The target was a bacterial glutaredoxin.

Target sequence: MKDNYIYCSDTCPFCQRAYQLLEKRGVSFKKRHVKTQNDWDEVAEKTNRNTVPQIFINGTHIGGFDDLVAADQSGKLSKILNG

Starting antibody Fv, with each chain numbered sequentially: VH: EVQLVQSGAEVKKPGASVKVSCKASGYTITSYPIYWVRQAPGQGLEWIGEIIEVIDVINFNEKFKSRATLTVDTSTSTAYLELSSLRSEDTAVYYCAREGRDDYWGQGTLVTVSS VL: DIQMTQSPSSLSASVGDRVTITCKASQNIDIWLAWFQQKPGKAPKGLIRSDYGLQSGVPSRFSGSGSGTDFTLTISSLQPEDFATYYCQQYSSNTITFGQGTKVEIK

Backbone model:
């Protein structure tokens, strides 16, 4: 069973929006707070990006909040969740 | 291409309401937040509020919260700002904008409030 | 309530000059700052969002720096089309606040 998690920070407005969308869809997830340079290095290594949020659903890298919205509205999020 | 096309100029009397439309094309309107900004003649930009349709969130500048209403009609891909109890100091150009990796702005709607 | 203060309010510069505009926040906004350009009679145009970098079609002569409360927009070599008013915008909370603007004029 693959985990759902978000690389995030407490000061990130788009992280809050990502939490709200996943909660609205009934999706549980873990927060992986990005605080240190080692945390940012991990984000870059896994995603080739240097921003938060970075959202993973069932092992699939969705991207940031705008990518989560696109996946939700196209039906891709539902497929990934149910697959 | 992404476009935001706003309704035409309005002239209103004090105490009236105005409803400005913002029609989105080139993307699905619910995919990005829409925010509203106004600019009085010769002045800077003033944020009114933001609607984040996908999560049912509306955030307001407290100055406008009691008089402003933000909506999105997904069937027509159109966002609306309604501002009630108009005063002369509400005379401004009103803009809609899409918040995202790239910001897109409507062309602006001049609302003139005069006796 | 987060206030954004730009400096200077206006400046005069020549084509080719390096132009620096600063924006100060009344409280820590981390990195969540954007820059916009506006020409007379036109809607604002997005230049930079700190979490995404340069927006599409924005020339590389525009750059932004800073975090916390102090932010800078730099135009490395001013061009004729860069004479405009520039605004910073904070988006670190559920509210959005603009600076008062900086007008860049031809010398």
């Amino acid at each position: 069973m693959k985990d759902n998690y978000i690389y995030c920070s407490d000061t990130c407005p788009f992280c809050q929006r990502a939490y709200q969308l996943l909660e609205k869809r009934g999706v549980s997830f873990k927060k992986r707070h990005v605080k240190t340079q080692n945390d940012w290095d991990e984000v870059a290594e896994k995603t080739n990006r240097n921003t938060v949020p970075q959202i993973f659903i069932n092992g699939t890298h969705i991207g940031g909040f705008d990518d989560l919205v696109a996946a939700d509205q196209s039906g891709k999020l539902s497929k990934i969740l149910n697959g | 291409e992404v476009q935001l096309v706003q309704s035409g100029a309005e002239v209103k009397k004090p105490g009236a309401s105005v409803k400005v439309s913002c029609k989105a094309s080139g993307y699905t309107i619910t995919s990005y937040p829409i925010y509203w900004v106004r600019q009085a003649p010769g002045q800077g930009l003033e944020w009114i509020g933001e609607i984040i349709e996908v999560i049912d969130v509306i955030n307001f500048n407290e100055k406008f919260k009691s008089r402003a209403t933000l909506t999105v009609d997904t069937s027509t891909s159109t966002a609306y700002l309604e501002l009630s109890s108009l005063r002369s100091e509400d005379t401004a150009v009103y803009y809609c904008a899409r918040e995202g990796r790239d910001d897109y702005w409507g062309q602006g709607t001049l609302v003139t409030v005069s006796s | 309530d987060i206030q954004m203060t730009q400096s200077p309010s206006s400046l005069s510069a020549s084509v080719g000059d390096r132009v620096t505009i600063t924006c100060k926040a009344s409280q820590n906004i981390d990195i969540w700052l954007a820059w916009f350009q506006q020409k007379p009679g036109k809607a604002p145009k997005g230049l930079i969002r700190s979490d995404y970098g340069l927006q599409s079609g924005v020339p590389s002569r525009f750059s932004g720096s800073g975090s916390g409360t102090d932010f800078t927009l730099t135009i490395s070599s001013l061009q004729p089309e860069d004479f405009a008013t520039y605004y910073c915008q904070q988006y670190s909370s559920n509210t959005i606040t603009f600076g008062q603007g900086t007008k860049v004029e031809i010398k």

All structures were computed, and every effect on binding was judged from a predicted interface rather than measured.

## Trial 1

Heavy Tyr32Phe/Asp56Ser/Glu99Asp with light Tyr91Glu was predicted to impair binding severely relative to the starting design, the initial reference. No reliable pose emerged. Heavy Asp56 (CDR-H2) and Glu99 (CDR-H3) had formed salt bridges with target Lys24 and Arg17, while heavy Glu99 and light Tyr91 (CDR-L3) lay against target Phe14. Removing one charge, shortening another and placing a carboxylate beside Phe14 could each have contributed.

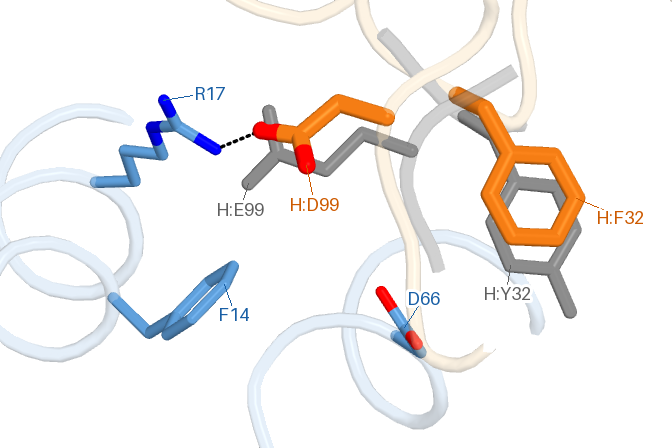
Heavy Glu99Asp and Tyr32Phe near target Phe14, Arg17 and Asp66, with old side chains in gray, new ones in orange and target residues in blue. These views use one predicted model apiece and draw its polar contacts as dashes; the discussion ignores those that don't recur across predictions.

## Trial 2

Heavy Val57Ser with light Asp30Val/Asp51Glu/Tyr91Gln came out far behind in the prediction. The complex could not be placed with confidence. Valine could not reproduce the hydrogen bond from light Asp30 (CDR-L1) to target Thr11, and glutamine lacked the ring that light Tyr91 had set against target Phe14. The other two positions had made only marginal contact.

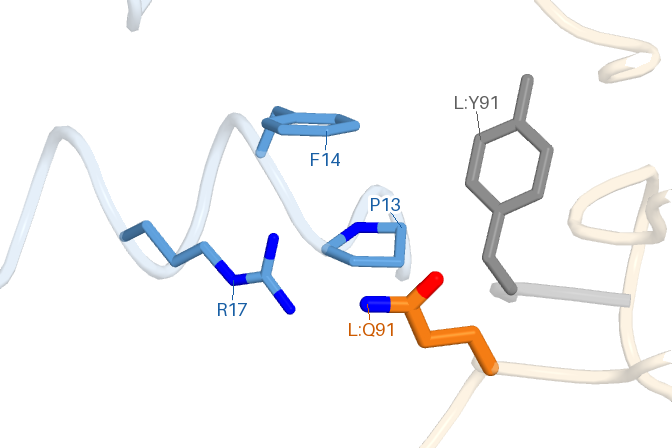
Light Tyr91Gln beside target Pro13, Phe14 and Arg17.

## Trial 3

With heavy Glu50Tyr/Ile52Glu and light Asp51Asn/Tyr91Asp, predicted affinity decreased sharply. In the reference, both heavy positions (CDR-H2) engaged target Arg17, Glu50 through a salt bridge and Ile52 through packing. The variant moved the acid to a position that had provided nonpolar contact and also removed the ring next to target Phe14. Without a dependable pose, these effects could not be separated.

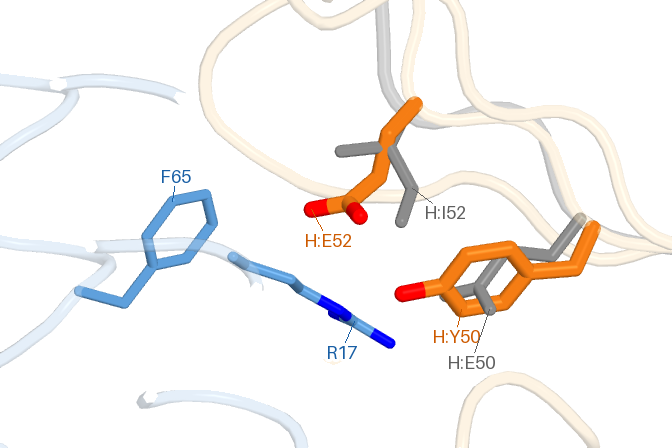
Heavy Ile52Glu and Glu50Tyr near target Arg17 and Phe65, with the variant overlaid on the earlier design's pose.

## Trial 4

Heavy Ile55Asp with light Trp32Val was predicted to be highly damaging. Heavy Ile55 (CDR-H2) had rested on target Arg17, Gln20 and Leu21. Light Trp32 (CDR-L1) had covered target Cys12, Pro13 and Phe14 and hydrogen-bonded to the Thr11 backbone. The binding mode became uncertain, plausibly because hydrophobic surface was removed from two separate patches.

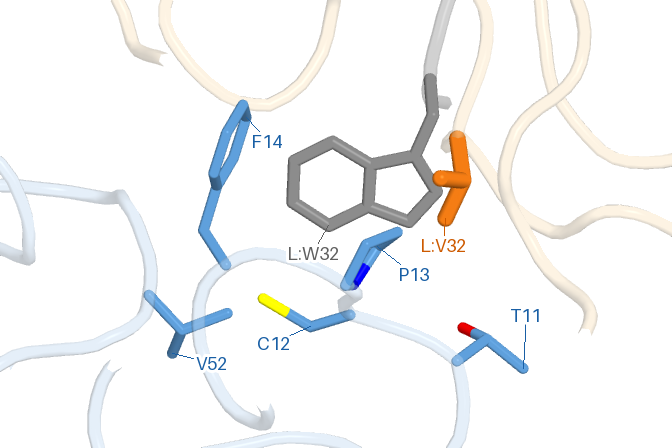
Light Trp32Val beside target Thr11, Cys12, Pro13, Phe14 and Val52.

## Trial 5

Heavy Ile52Glu with light Trp32Ile/Ser92Val/Ser93Met fell far behind the reference in the prediction. No convincing complex was obtained. Isoleucine at light 32 was hydrophobic but offered neither the broad face nor the hydrogen-bond donor of an indole, and the nonpolar partner of target Arg17 at heavy 52 became charged. The two CDR-L3 serines had only grazed the target around Pro13.

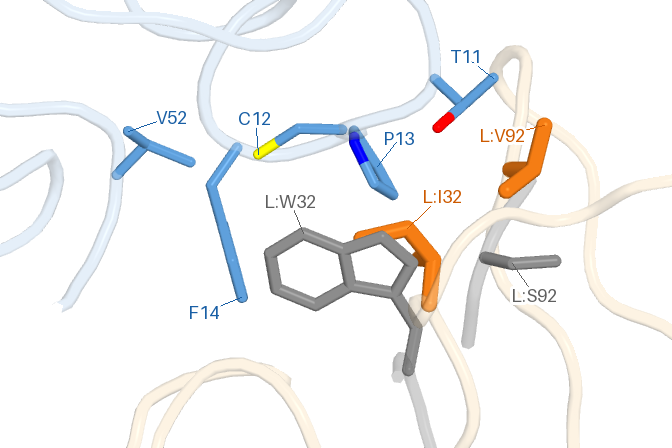
Light Trp32Ile and Ser92Val near target Thr11, Cys12, Pro13 and Phe14.

## Trial 6

The combination of heavy Glu50Trp and light Trp32Leu was predicted to impair binding strongly. It replaced an acidic partner of target Arg17 with a bulky neutral ring, and left a smaller aliphatic group to cover the stretch from target Thr11 to Phe14. Either substitution might explain why the pose was unresolved.

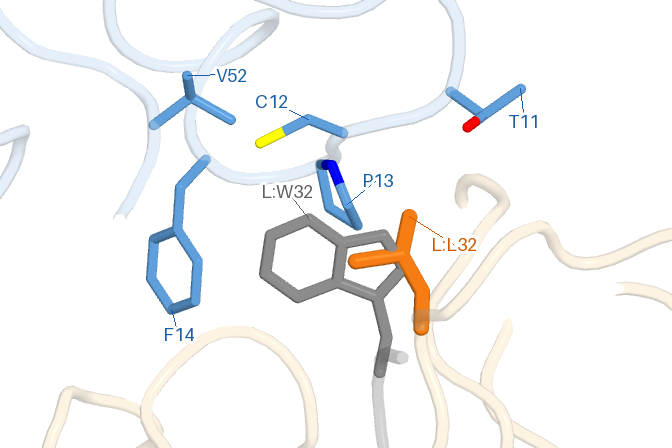
Light Trp32Leu next to target Thr11, Cys12, Pro13 and Phe14.

## Trial 7

Predicted affinity decreased with heavy Pro33Asp/Val57Thr and light Asp51Gln/Ser93Ile. All four positions had been peripheral: heavy Pro33 (CDR-H1) near target Arg17, heavy Val57 (CDR-H2) near Gln20, light Asp51 (CDR-L2) near Phe14 and Thr51, and light Ser93 near Pro13. These faint contacts did not explain the decline, and the variant had no trustworthy pose to inspect.

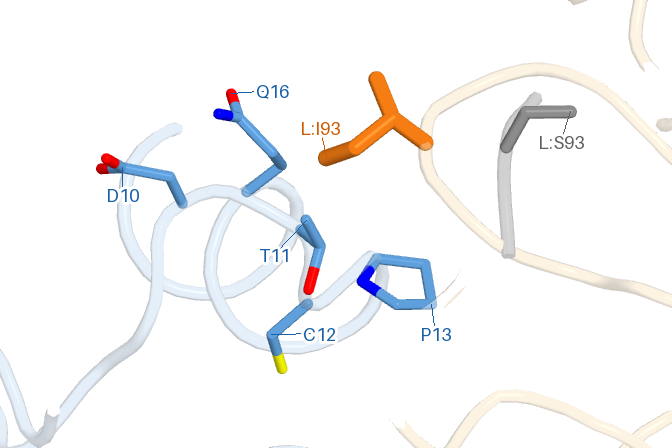
Light Ser93Ile near target Thr11, Cys12, Pro13 and Gln16.

## Trial 8

Heavy Pro33Leu/Ile55Asn was predicted to be very damaging, and the binding geometry was left undefined. Asparagine was similar in size to isoleucine but polar, and probably ill suited to lie on target Leu21 and the aliphatic parts of Arg17 and Gln20. The larger leucine at heavy 33 may also have caused crowding near target Arg17.

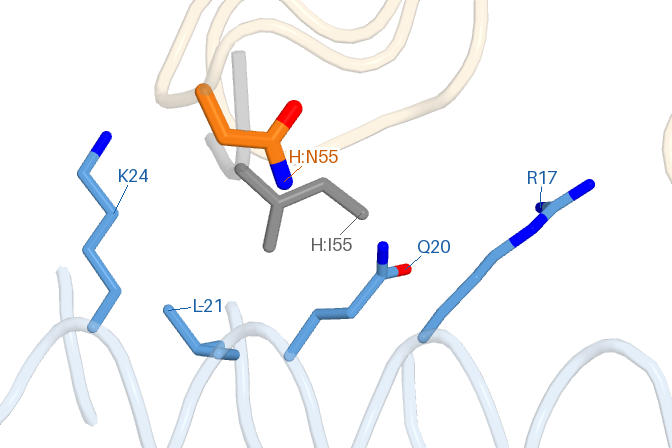
Heavy Ile55Asn near target Arg17, Gln20, Leu21 and Lys24, with the variant superimposed on the earlier design's pose.

## Trial 9

Heavy Pro33Ala with light Ser92Val was predicted to improve binding greatly, and both substitutions entered the reference. Light Val92 packed against target Thr11, which serine had merely brushed, while heavy Ala33 remained marginal to target Arg17. Light Trp32 gained a further hydrogen bond to target Thr11, and light Tyr91 reached Pro13. The packing of light Trp32 on target Phe14 and a salt bridge from heavy Arg101 to target Asp66 were lost.

A closer fit around the threonine was a plausible cause, although an indirect effect of removing the proline was also possible. Valine had appeared in trial 5 too, but there alongside the loss of light Trp32.

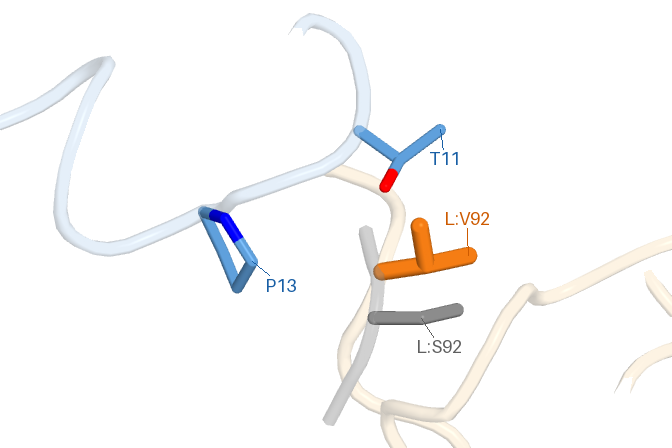
Light Ser92Val beside target Thr11 and Pro13.

## Trial 10

Heavy Glu99Val with light Asp51Trp came out well behind the new reference in the prediction. Heavy Val99 made no persistent contact, forfeiting the salt bridge to target Arg17 and the packing on Phe14. Light Trp51 reached target Trp40 and Thr51, and neighboring light residues met Phe14, but heavy Val54 (CDR-H2) lost its hold on target Leu21 and Val69. The added aromatic contacts apparently did not offset the losses on the heavy side.

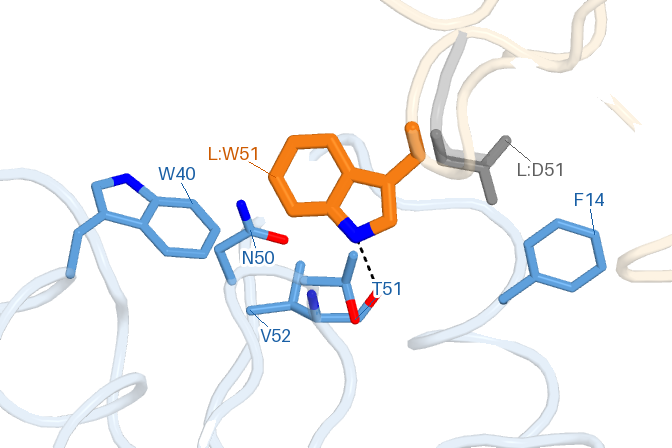
Light Asp51Trp among target Phe14, Trp40, Thr51 and Val52.

## Trial 11

Heavy Tyr32Lys/Val57Thr was predicted to be advantageous, and the variant became the reference. Heavy Tyr32 (CDR-H1) had packed against target Asp66; lysine kept that contact and added a salt bridge. Heavy Thr57, like valine, scarcely reached target Gln20, so charge complementarity was the likelier, though unisolated, explanation. Elsewhere, light Trp32 regained target Phe14 and heavy Val54 made a backbone hydrogen bond to Lys24, while heavy Ser31 lost its bond to Gln73 and light Tyr91 left Pro13.

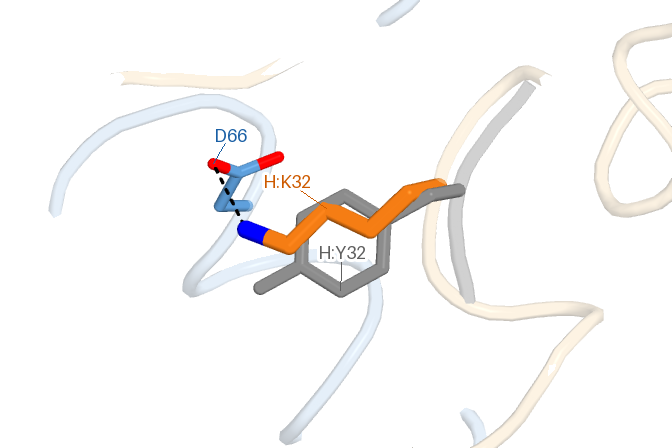
Heavy Tyr32Lys next to target Asp66.

## Trial 12

Heavy Glu50Asp with light Asp51Glu was predicted to impair binding. Both substitutions conserved charge, but heavy Asp50 no longer bridged to target Arg17, presumably because it was too short. Light Glu51 stayed at the fringe of target Phe14 and Thr51. The backbone hydrogen bond between heavy Val54 and target Lys24 also disappeared, as did the packing of heavy Lys32 on Asp66.

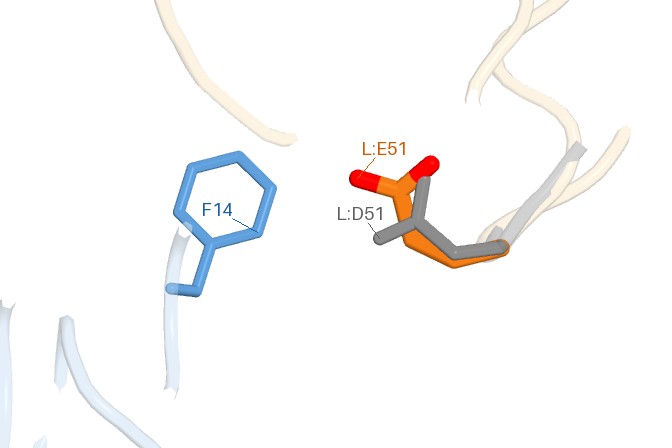
Light Asp51Glu near target Phe14.

## Trial 13

A large decrease in predicted affinity followed heavy Ile55Asp/Thr57Leu with light Asp30Gln/Tyr91Ala. The variant settled into no credible pose. It put a charge into the packing site by target Leu21, removed the ring against Phe14, and altered the light residue that hydrogen-bonded to and packed on Thr11. The first two changes echoed earlier unfavorable trials, though neither was tested alone.

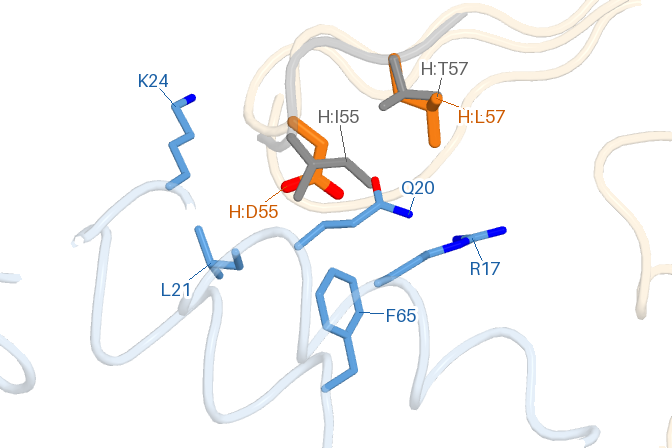
Heavy Ile55Asp and Thr57Leu near target Arg17, Gln20, Leu21 and Lys24, with the variant placed on the earlier design's pose.

## Trial 14

Heavy Thr28His/Lys32Asn/Asp56Gln with light Trp32Ile was predicted to be strongly damaging. Heavy Asn32 lost contact with target Asp66, and heavy Gln56 offered Lys24 a hydrogen bond in place of a salt bridge. Light Ile32 still touched target Thr11 and Pro13, but gave up the hydrogen bonds and the packing on Cys12, Phe14 and Val52. Light Tyr91 also shifted from target Phe14 to Pro13, while heavy His28 remained marginal. Weaker charge pairing and reduced coverage probably acted together.

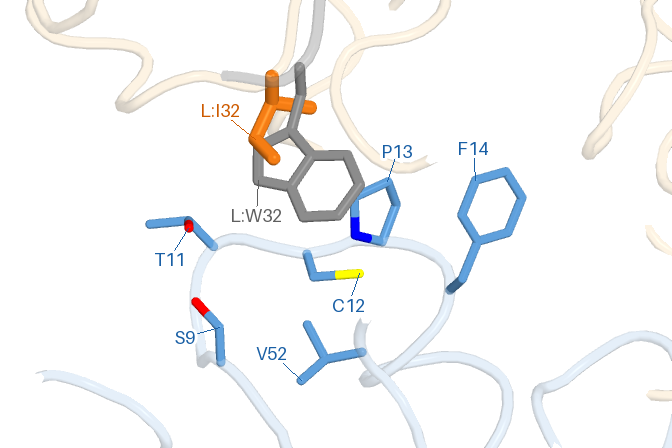
Light Trp32Ile beside target Thr11, Cys12, Pro13, Phe14 and Val52.

## Trial 15

In the prediction, heavy Thr30Gln/Lys32Tyr came out behind. Heavy Gln30 (CDR-H1) hydrogen-bonded to and packed on target Gln73, but lacked the backbone hydrogen bond seen with threonine. The restored tyrosine touched target Asp66 without a salt bridge, consistent with a preference for positive charge there. Heavy Val54 also lost target Leu21, and light Trp32 lost Phe14.

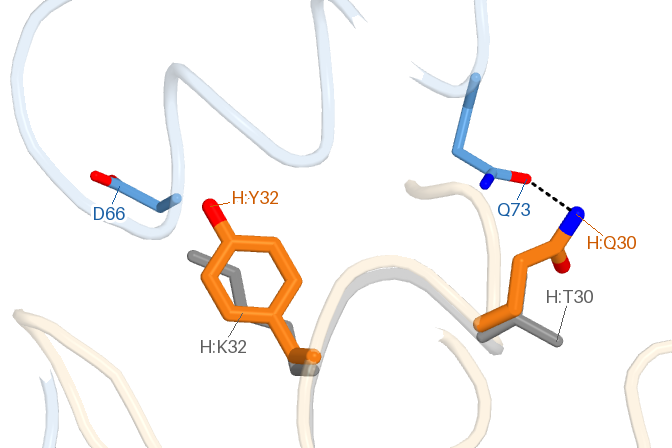
Heavy Thr30Gln and Lys32Tyr near target Asp66 and Gln73.

## Trial 16

Heavy Ser31Phe/Ile52Thr/Ile55Ala with light Tyr91Trp was predicted to impair binding substantially. No clear pose was found. Shrinking both isoleucines probably removed packing along target Arg17, Gln20 and Leu21. Larger rings were also introduced at heavy 31, which had skirted target Asp66, Val69 and Gln73, and at light 91 against Phe14, but whether they fitted was unknown.

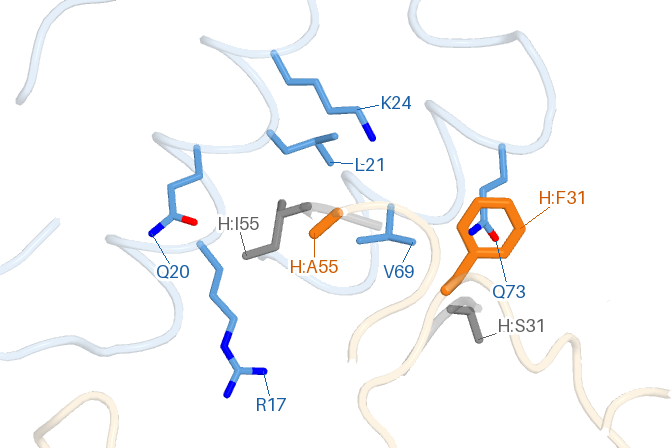
Heavy Ile55Ala and Ser31Phe near target Arg17, Leu21, Val69 and Gln73, with the variant laid over the earlier design's pose.

## Trial 17

Predicted affinity increased with heavy Thr28Asn and light Tyr52Ser/Thr95Val/Ile96Lys, and all four were carried forward. Heavy Asn28 (CDR-H1) formed a hydrogen bond to target Gln73, which threonine had hardly reached. Light positions 52 (CDR-L2) and 95 (CDR-L3) had no stable target contact before or after. Light Lys96 (CDR-L3) brought a like charge near target Arg17, and packing was lost between heavy Lys32 and target Asp66 and between heavy Glu99 and target Phe14. The new amide pairing may have helped, but the contacts only partly explained the gain.

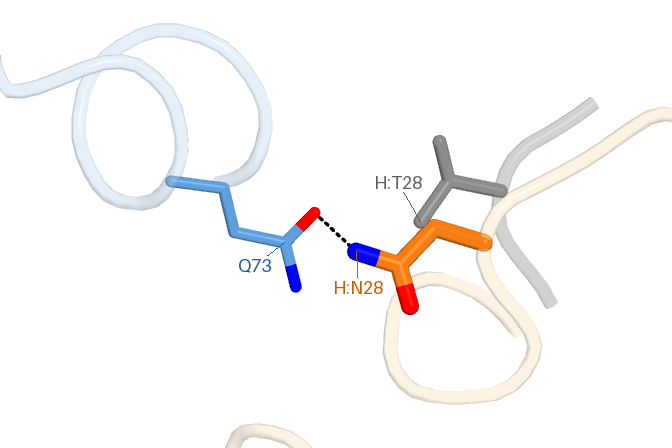
Heavy Thr28Asn beside target Gln73.

## Trial 18

Light Asp51Ala/Val92His came out far behind in the prediction. Light His92 only skimmed target Thr11 and Pro13, where valine had packed on Thr11, and light Trp32 lost contact with Phe14. Light Ala51 gave up a faint contact with target Phe14. The result fitted a preference for a compact nonpolar group at light 92, although removal of the acid could also have mattered.

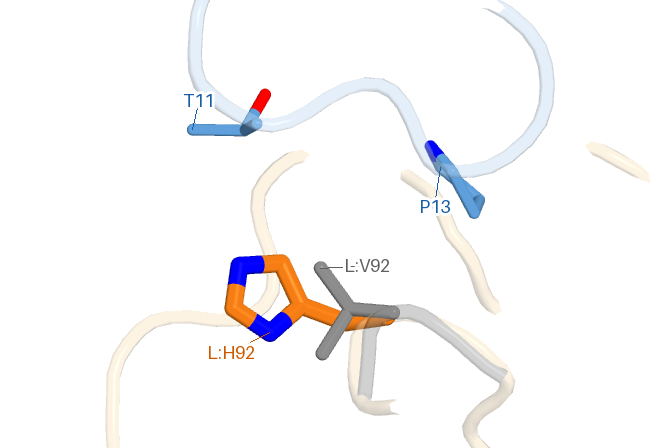
Light Val92His near target Thr11 and Pro13.

## Final design and target preferences

The best design was that of trial 17, which carried heavy Thr28Asn/Tyr32Lys/Pro33Ala/Val57Thr and light Tyr52Ser/Ser92Val/Thr95Val/Ile96Lys. It was predicted to bind far better than the starting design, with a confidently modelled interface.

Final sequence: VH: EVQLVQSGAEVKKPGASVKVSCKASGYNITSKAIYWVRQAPGQGLEWIGEIIEVIDTINFNEKFKSRATLTVDTSTSTAYLELSSLRSEDTAVYYCAREGRDDYWGQGTLVTVSS VL: DIQMTQSPSSLSASVGDRVTITCKASQNIDIWLAWFQQKPGKAPKGLIRSDSGLQSGVPSRFSGSGSGTDFTLTISSLQPEDFATYYCQQYVSNVKTFGQGTKVEIK

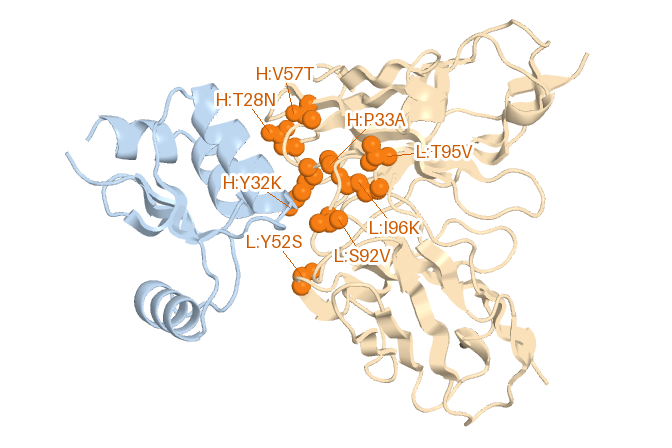
The whole final complex, with the target in pale blue, the binder in pale orange and side chains that differ from the start as orange spheres.

Because substitutions were always combined, individual preferences remained inferences. From target Thr11 to Phe14, the predictions favored aromatic cover by light Trp32 and Tyr91, with a hydrogen-bond partner at light 30 and a compact hydrophobe at light 92. Along the helical surface bearing target Arg17, Gln20, Leu21 and Val69, they favored branched aliphatic side chains at heavy 52, 54 and 55.

Around this packing, the predictions favored complementary charges: heavy Glu99 for target Arg17, heavy Asp56 for Lys24 and heavy Lys32 for Asp66. Heavy Glu50 also appeared worth keeping, although its salt bridge was not evident in the final model. Target Gln73 was suited by small polar partners, heavy Asn28 and Thr30.

The changes to avoid, according to the predictions, were aliphatic replacements for light Trp32, loss of the ring at light 91, polar or smaller residues at heavy 52 and 55, and shortening or neutralizing the side chains that paired with the target's charges.